# Antibody Fv design against a Barstar domain-containing protein

The target was a Barstar (barnase inhibitor) domain-containing protein from Streptosporangiales.

Target sequence: MMSAPRSLPSWLTVTTGRVVDGRACRTRAAFFDEVARALSFPGYFGRNWDALTDCLRDIGAVTLVVEHAEELLAGEPPEQLATLLTVLADAAHDGLTVTLCTGAEQEDTLRERVAAALS

Starting Fv, with the heavy chain (HC) and light chain (LC) each numbered sequentially: VH: QVQLVQSGAEVKKPGASVKVSCKASGYTFTSSIMHWVRQAPGQGLEWMGYIGPNLGDTKYAQNFQDRVTMTRDTSISTAYMELSRLRSDDTAVYYCAREDLEDFIYVLDYWGQGTTVTVSS VL: DIVMSQSPSSLSASVGDRVTITCKSSQSLYHLLMGRTLLAWYQQKPGKSPKLLIYWASTRESGVPDRFSGSGSGTDFTLTISSLQPEDFATYYCQQSLHAPTFGQGTKLEIK

Predicted structure:
Amino acid sequence: MMSAPRSLPSWLTVTTGRVVDGRACRTRAAFFDEVARALSFPGYFGRNWDALTDCLRDIGAVTLVVEHAEELLAGEPPEQLATLLTVLADAAHDGLTVTLCTGAEQEDTLRERVAAALS
Amino acid sequence: QVQLVQSGAEVKKPGASVKVSCKASGYTFTSSIMHWVRQAPGQGLEWMGYIGPNLGDTKYAQNFQDRVTMTRDTSISTAYMELSRLRSDDTAVYYCAREDLEDFIYVLDYWGQGTTVTVSS
Amino acid sequence: DIVMSQSPSSLSASVGDRVTITCKSSQSLYHLLMGRTLLAWYQQKPGKSPKLLIYWASTRESGVPDRFSGSGSGTDFTLTISSLQPEDFATYYCQQSLHAPTFGQGTKLEIK
């Protein structure tokens, strides 16, 4: 962490964002493995939605970035993405932020999936 | 400027089917969900369903579940609604209306001009 | 399905009047994940398509005059026109989008 006298330009930020690759998160089981690694969950992490809720509450304010987010849970029924978003929204009360990144060609598809999951 | 232009009026007999088209312009067709809403003469608005342009997924109102089919052709920015086994109480103006995916607002911000479908023997 | 009930069914008013139209839903329209109340108001003039006025219960759509305002939360909602203009005589509909969209039955606003 740099001191105030050596601060970066106001347009540039360096941070310890946690990143998962959506291509490695196509199934629920694979997602739990990847998010546990990226967020350093304890070895007793139960790999279910309740366990994820508990772990996210415990780690507090973090930023999670999902690359290739069009692939996130794409091998699962749409209800799994809806459940994930519910869990993430709950954790946002404790400071979690989540960025879903995708390429321009996939943006409309990702937005359609998210809209359906939030409806 | 966003515009939704629907096919012309139709007169049908009971038991027939009707397919209404809705051509979109002024926006990227795949950035918005297309809804269909009808209005019987002198009556209020009745939601029929929607189709997502990228995945082609549909959701239909329960009343129409067994009679409606919604499709789209992204190459010509056009959505379609087909209603089968028509009855006289299907006489209505049929609207397409878009829901923009950009802001996740879940509202119908632009509407087509409407297509009058008359079902009479 | 969420039932939307509007009142009154019709209303006569003069240019310059303040008008209030109410809408009740059979359940709360608060979307937990979005943190928004998913209620919209539409205006429809005879022979024309509906036009969006208000979304998220109280947010005015771009280009809608300031005299239109929406309020309410939970299950009770109000559309207010603070000073009627000749172009405001129309039918008004509320709509929920928390689940499969449903509309209120409409409120016809007529010139007195």
């Amino acid at each position: 962490m740099m001191s105030a006298p050596r601060s970066l330009p106001s347009w540039l930020t360096v941070t310890t964002g946690r990143v998962v690759d959506g291509r490695a998160c196509r199934t629920r089981a694979a997602f739990f493995d990847e998010v546990a690694r990226a967020l350093s969950f304890p070895g007793y992490f139960g790999r279910n939605w309740d366990a994820l809720t508990d772990c996210l509450r415990d780690i507090g304010a973090v930023t999670l970035v999902v690359e290739h987010a069009e692939e996130l849970l794409a091998g699962e029924p749409p209800e799994q993405l809806a459940t994930l978003l519910t869990v993430l929204a709950d954790a946002a009360h404790d400071g979690l932020t989540v960025t879903l990144c995708t390429g321009a060609e996939q943006e409309d598809t990702l937005r359609e999936r998210v809209a359906a999951a939030l409806s | 400027q966003v515009q939704l232009v629907q096919s012309g009026a139709e007169v049908k007999k009971p038991g027939a089917s009707v397919k209404v088209s809705c051509k979109a312009s002024g926006y990227t067709f795949t950035s918005s969900i297309m809804h269909w809403v009808r209005q019987a003469p002198g009556q209020g608005l009745e939601w029929m369903g929607y189709i997502g342009p990228n995945l082609g997924d549909t959701k239909y109102a329960q009343n129409f579940q067994d009679r409606v089919t919604m499709t789209r052709d992204t190459s010509i920015s056009t959505a379609y609604m087909e209603l089968s086994r028509l009855r006289s109480d299907d006489t209505a103006v049929y609207y397409c209306a878009r829901e923009d995916l950009e802001d996740f607002i879940y509202v119908l911000d632009y509407w087509g001009q409407g297509t009058t479908v008359t079902v009479s023997s | 399905d969420i039932v939307m009930s509007q009142s009154p069914s019709s209303l006569s008013a003069s240019v310059g009047d303040r008008v209030t139209i109410t809408c009740k839903s059979s359940q709360s329209l608060y979307h937990l994940l979005m943190g928004r109340t998913l209620l919209a108001w539409y205006q429809q003039k005879p022979g024309k398509s509906p036009k969006l006025l208000i979304y998220w219960a109280s947010t005015r759509e771009s280009g809608v005059p300031d005299r239109f305002s929406g309020s309410g939360s939970g299950t009770d909602f109000t559309l207010t026109i603070s000073s009627l203009q000749p172009e405001d005589f129309a039918t008004y509909y509320c709509q929920q989008s928390l689940h499969a969209p449903t509309f209120g039955q409409g409120t016809k606003l007529e010139i007195k």

All structures and outcomes here were predicted by computation, and none was checked by experiment.

## Step 1

HC Phe104Leu was paired with LC Leu33Val. The phenylalanine had rested against target Arg111, Val114 and Ala115, and the leucine against target Thr86 and Leu118. Together, the swaps weakened the predicted interaction and were dropped. The variant had no reliable pose, so contacts could not explain the loss.

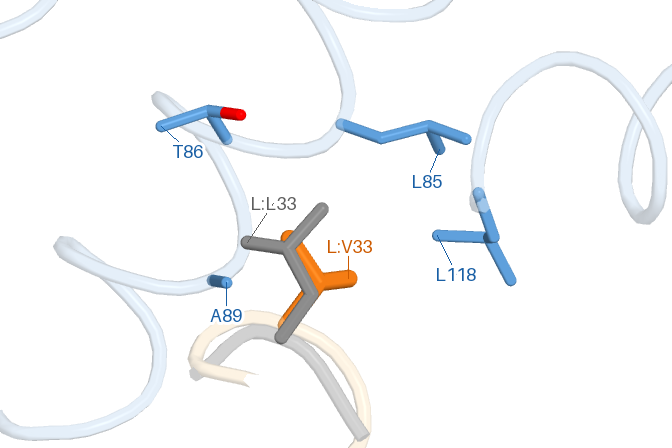
LC Leu33Val near target Leu85, Thr86, Ala89 and Leu118, with the old side chain gray, the new one orange and target residues blue. These views use one predicted model apiece and draw its polar contacts as dashes; the text counts only contacts that most of the models share.

## Step 2

LC Leu33Val came with HC Thr30Arg, Ser31Arg and Leu101Lys. HC Thr30 had hydrogen-bonded to target Asp108, which HC Ser31 grazed, while HC Leu101 lay against target Arg111 and Glu112. The set left the binder's predicted hold looser than that of the parent sequence. Its placement was uncertain, but three long, charged side chains may have fitted poorly where shorter ones had sat.

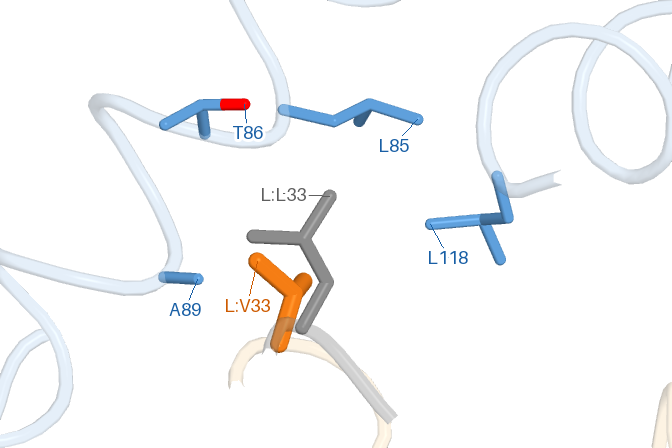
LC Leu33Val, overlaid on the parent pose, with target Leu85, Thr86, Ala89 and Leu118.

## Step 3

The swaps were HC Thr30Ile, Asn54His, Glu102Arg and Phe104Tyr. HC Asn54 had touched target Thr109 and hydrogen-bonded to target Glu112 and the Asp108 backbone; HC Glu102 had bonded through its own backbone to target Arg111. This variant was a drop, predicted to bind worse. No dependable pose emerged, although losing the HC Thr30 hydroxyl beside target Asp108 was one plausible cost.

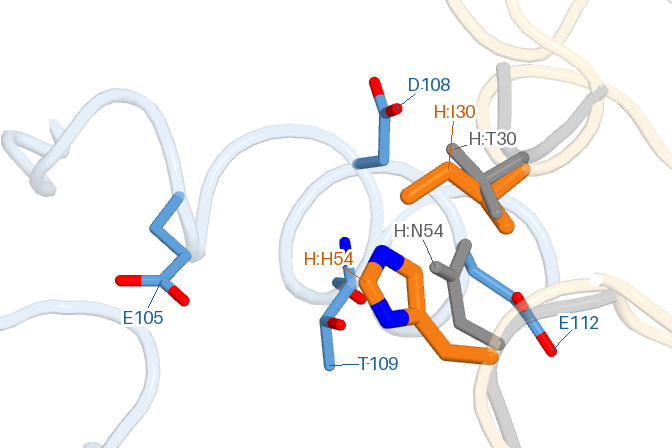
HC Asn54His and Thr30Ile, overlaid on the parent pose, with target Glu105, Asp108, Thr109 and Glu112.

## Step 4

HC Glu102Gly and LC Leu33Tyr replaced a backbone partner of target Arg111 and the leucine against target Thr86 and Leu118. The variant was computed to be a worse binder than the parent sequence. It could not be placed with confidence. Glycine may have loosened the HC loop, or tyrosine may have crowded the LC contact.

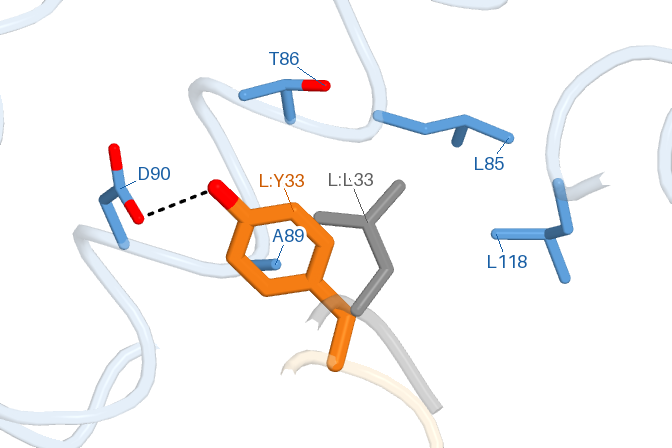
LC Leu33Tyr with target Leu85, Thr86, Ala89, Asp90 and Leu118.

## Step 5

LC Leu33Tyr was next combined with HC Ser31Asn, where serine had only brushed target Asp108. The pair weakened the modelled interaction. The pose was again unresolved, but two losses sharing the tyrosine suggested that a large ring suited LC position 33 poorly.

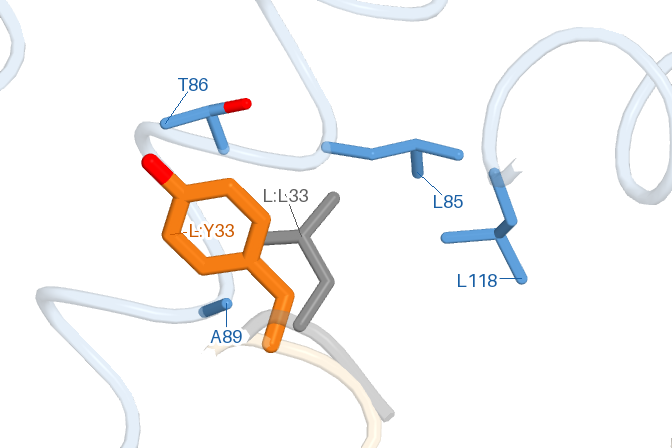
LC Leu33Tyr, overlaid on the parent pose, with target Leu85, Thr86, Ala89 and Leu118.

## Step 6

HC Ile33Leu and Glu102Lys accompanied LC Leu33Val. HC Ile33 had made no stable contact, HC Glu102 had bonded to target Arg111, and LC Leu33 had met target Thr86 and Leu118. These swaps left the predicted hold tighter, and the variant became the parent sequence.

LC Val33 kept the leucine's partners and added target Leu85 and Ala89, suggesting that a compact, branched side chain fitted this largely nonpolar patch. HC Lys102 retained the backbone bond, and HC Leu33 grazed target Glu112. LC Met34 gained contact with target Leu118, while HC Asn54 lost its bond to the target Asp108 backbone. The valine had also appeared in two losing sets, so it could not take sole credit.

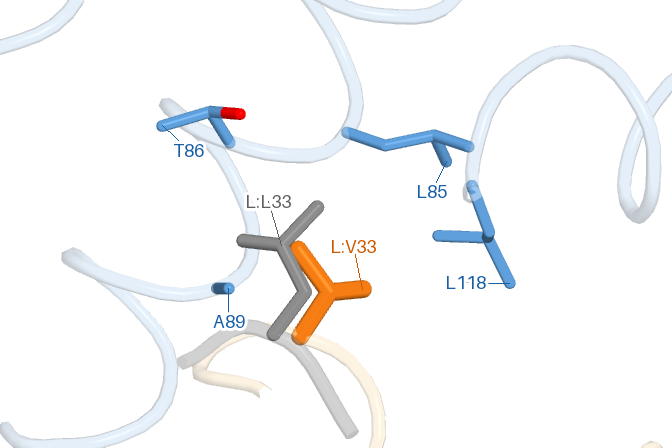
LC Leu33Val with target Leu85, Thr86, Ala89 and Leu118.

## Step 7

HC Thr30Lys and Phe104Asp were tried with LC Leu32Thr and Val33Glu. HC Thr30 had bonded to target Asp108, and HC Phe104 had covered target Arg111, Val114 and Ala115. LC Leu32 had skimmed target Ala89, part of the valine's patch. The variant was dropped, with far worse predicted binding. It had no trustworthy pose; placing carboxylates, which are costly to bury, at two hydrophobic contacts was a likely cause.

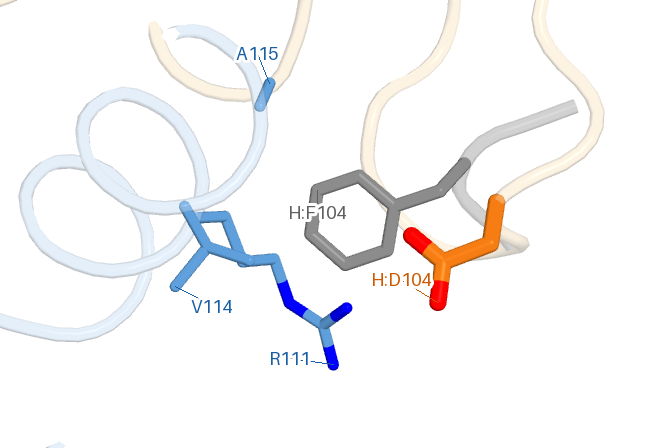
HC Phe104Asp, overlaid on the parent pose, with target Arg111, Val114 and Ala115.

## Step 8

HC Asn54Lys was paired with LC His31Gln. The asparagine had contacted target Asp108, Thr109 and Glu112, while the histidine had leaned on target Leu118 and hydrogen-bonded to its backbone. The variant was predicted to be a much worse binder than the parent sequence. Without a reliable pose, the loss could not be traced to either swap.

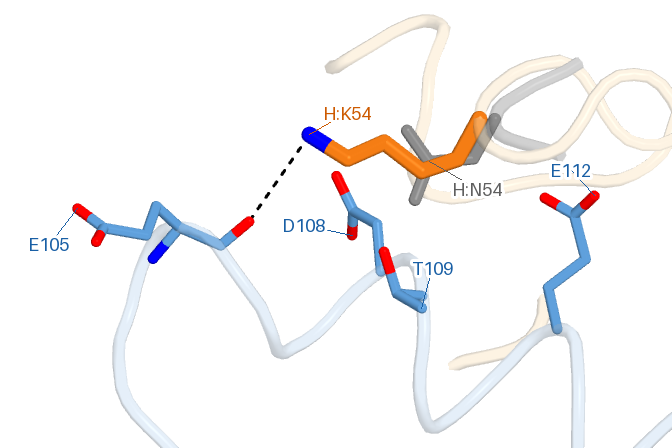
HC Asn54Lys with target Glu105, Asp108, Thr109 and Glu112.

## Step 9

The swaps were HC Asp57Ile and Tyr106Leu. The aspartate had no lasting contact, whereas the tyrosine had touched target Leu118 and hydrogen-bonded to the target Ala115 backbone. The pair greatly strengthened the predicted interaction and entered the parent sequence.

HC Ile57 only brushed target Glu112, and HC Leu106 made no stable contact. However, HC Leu55 now reached target Arg113, and HC Phe104 reached target Leu118. Removing a negative charge near target Glu112 may have eased repulsion, and the smaller residue at HC position 106 may have let its neighbors settle closer. Neither swap was tested alone.

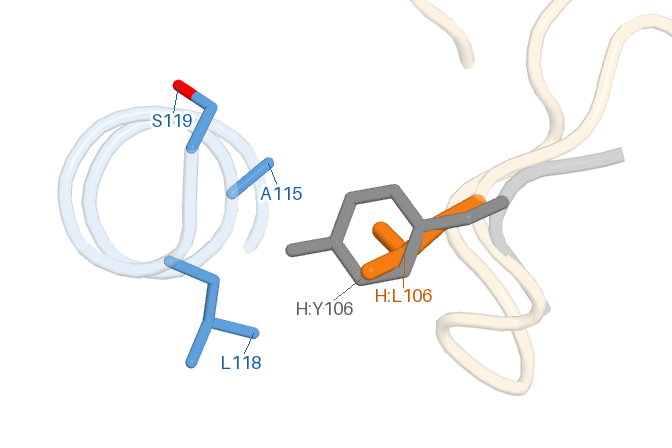
HC Tyr106Leu with target Ala115, Leu118 and Ser119.

## Step 10

HC Tyr50Arg came with LC His31Phe. The tyrosine had lightly touched target Ala116 and Ser119, and the histidine had bonded to the target Leu118 backbone. The swaps left the modelled hold far looser than that of the parent sequence. HC Arg50 formed a hydrogen bond to target Ser119, while LC Phe31 stayed against target Leu118 but could not bond to it. That missing bond, or the cost of burying arginine, may have outweighed the new contact.

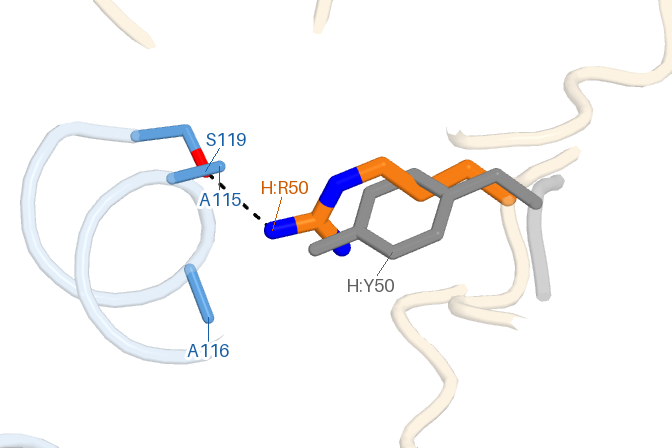
HC Tyr50Arg with target Ala115, Ala116 and Ser119.

## Step 11

HC Phe104Leu was combined with LC His31Gln and Thr37Asn. The phenylalanine had spanned target Arg111, Val114, Ala115 and Leu118, the histidine had engaged target Leu118, and the threonine had no steady partner. This variant was a drop, expected to bind worse.

HC Leu104 reached only target Ala115. LC Gln31 kept the backbone bond but lost the packing, and LC Asn37 made no stable contact. HC Leu55 also came away from target Arg113, and HC Leu101 from target Ala115. The two rings probably supplied contact surface that their replacements could not.

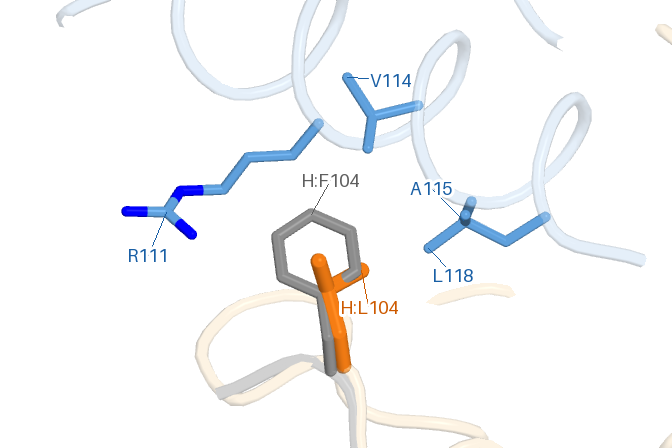
HC Phe104Leu with target Arg111, Val114, Ala115 and Leu118.

## Step 12

HC Asn54Lys and Asp100Asn were joined by LC Met34Leu and Pro101Phe. HC Asn54 had touched target Asp108 and Thr109 and bonded to target Glu112 through both side chain and backbone. LC Met34 had rested on target Leu118; the other two had no steady contact. The variant was predicted to be a better binder than the parent sequence and replaced it.

HC Lys54 kept the packing and backbone bond but lost the side-chain bond. The backbones of HC Gly56 and Ile57 now also bonded to target Glu112, which HC Leu101 no longer packed against. LC Leu34 stayed on target Leu118, and HC Asn100 and LC Phe101 found no stable partner. A more positive binder may have suited this acidic stretch. The lysine's appearance in the step 8 loss suggested that its effect depended on context, or that LC His31Gln had been the liability.

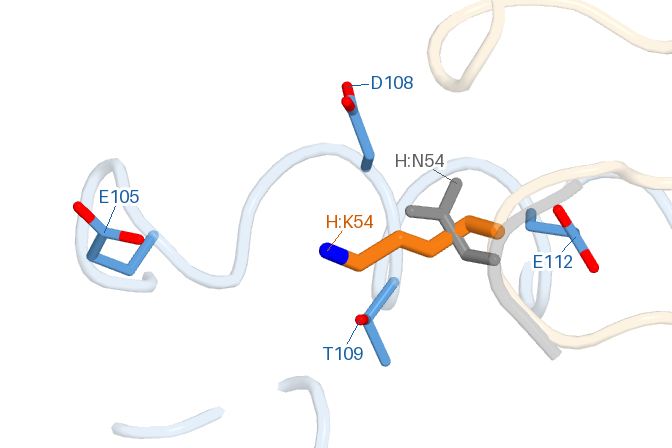
HC Asn54Lys with target Glu105, Asp108, Thr109 and Glu112.

## Step 13

The swaps were HC Gly52His, Pro53Ala, Leu55Asp and Phe104Leu. The glycine and proline had grazed target Glu112, the leucine had lain across target Thr109, Glu112 and Arg113, and the phenylalanine had stretched from target Arg111 to Leu118. The set sharply weakened the predicted interaction. No reliable pose was found, but aspartate may have repelled target Glu112, and replacing glycine and proline may have reshaped the loop.

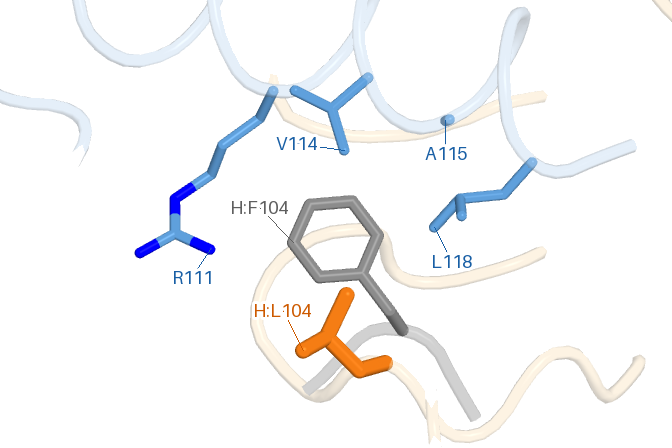
HC Phe104Leu, overlaid on the parent pose, with target Arg111, Val114, Ala115 and Leu118.

## Step 14

HC Pro53Asn and Leu101Tyr came with LC His31Phe and Val33Phe. HC Pro53 had skimmed target Glu112, and HC Leu101 had contacted target Arg111 and Ala115. LC His31 had bonded to target Leu118, and LC Val33 had sat against target Leu85, Ala89 and Leu118. The swaps left the computed hold much looser.

Both new HC residues hydrogen-bonded to target Glu112, further contacts appeared nearby, and LC Phe33 kept the valine's partners. However, LC position 31 lost its bond, as did HC Tyr50 with target Ser119. HC Thr30 and Lys54 lost packing against target Asp108 and Thr109, respectively. The added contacts apparently did not repay those disturbed.

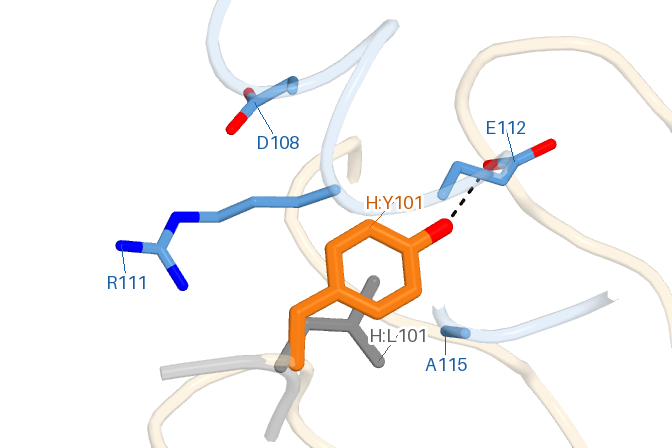
HC Leu101Tyr with target Asp108, Arg111, Glu112 and Ala115.

## Step 15

HC Gly56Lys and LC Val33Gln replaced a backbone partner of target Glu112 and the valine against target Leu85, Ala89 and Leu118. The variant was dropped, with much poorer predicted binding. Those contacts survived, and LC Gln33 added a hydrogen bond to target Thr86. HC Pro53 gained packing against target Glu112, while HC Thr30 lost it against target Asp108. The contacts did not explain so large a loss; burying a polar amide or losing glycine's backbone freedom may have contributed.

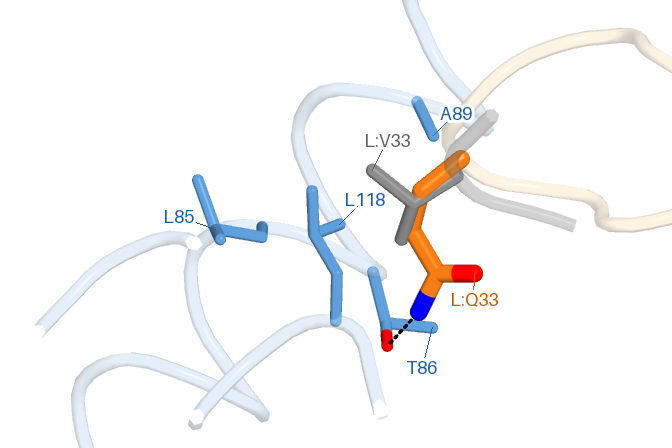
LC Val33Gln with target Leu85, Thr86, Ala89 and Leu118.

## Step 16

HC Tyr50Gly and Gly52Tyr were combined with LC Val33Ile and Leu98Asp. HC Tyr50 had bonded to target Ser119, and HC Gly52 had grazed target Glu112. LC Val33 had occupied its nonpolar patch, and LC Leu98 had brushed target Leu118 and Ser119. The variant was modelled as a far worse binder than the parent sequence. Its pose was uncertain, and the three drastic changes in size or charge seemed likelier causes than the conservative isoleucine.

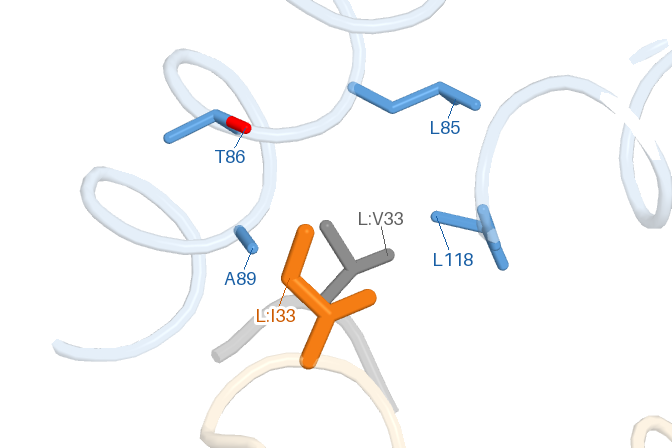
LC Val33Ile, overlaid on the parent pose, with target Leu85, Thr86, Ala89 and Leu118.

## Final design

The best design came from step 12 and was predicted to bind far better than the start, with a confidently modelled interface. It carried HC Ile33Leu, Asn54Lys, Asp57Ile, Asp100Asn, Glu102Lys and Tyr106Leu, plus LC Leu33Val, Met34Leu and Pro101Phe.

Final sequence: VH: QVQLVQSGAEVKKPGASVKVSCKASGYTFTSSLMHWVRQAPGQGLEWMGYIGPKLGITKYAQNFQDRVTMTRDTSISTAYMELSRLRSDDTAVYYCARENLKDFILVLDYWGQGTTVTVSS VL: DIVMSQSPSSLSASVGDRVTITCKSSQSLYHLVLGRTLLAWYQQKPGKSPKLLIYWASTRESGVPDRFSGSGSGTDFTLTISSLQPEDFATYYCQQSLHAFTFGQGTKLEIK

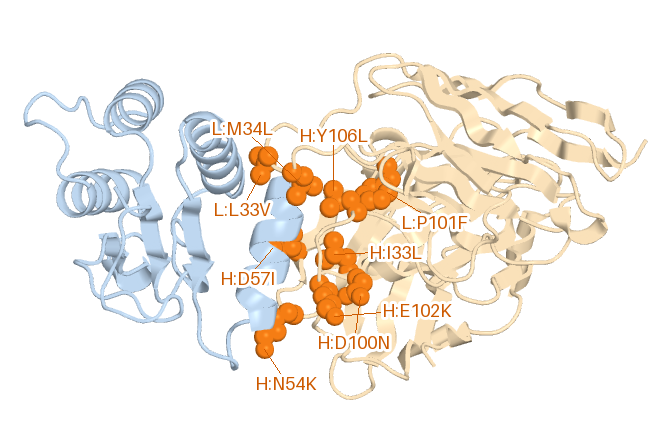
The whole final complex, with the target pale blue, the binder pale orange and side chains differing from the start as orange spheres.

## What the predictions favored

Around target Glu112, the predictions favored backbone hydrogen bonds from HC positions 54 to 57, with nonpolar side chains at 55 and 57 and glycine at 56. Every improving set removed an acidic HC residue, although that alone did not guarantee a gain. HC Leu101 and Lys102 held target Arg111 through their backbones, while the hydroxyl-bearing HC Thr30 and Tyr50 bonded to target Asp108 and Ser119, respectively.

Around target Leu118, they favored an aromatic ring at HC position 104, compact aliphatic residues at LC positions 33 and 34, and histidine at LC position 31, which both packed and hydrogen-bonded.

The changes to avoid, all inferred from combined swaps, were replacing HC Phe104 or LC His31, putting polar or aromatic residues at LC position 33, adding bulk at HC position 52, and placing acidic residues at HC position 55 or against the target's nonpolar patches.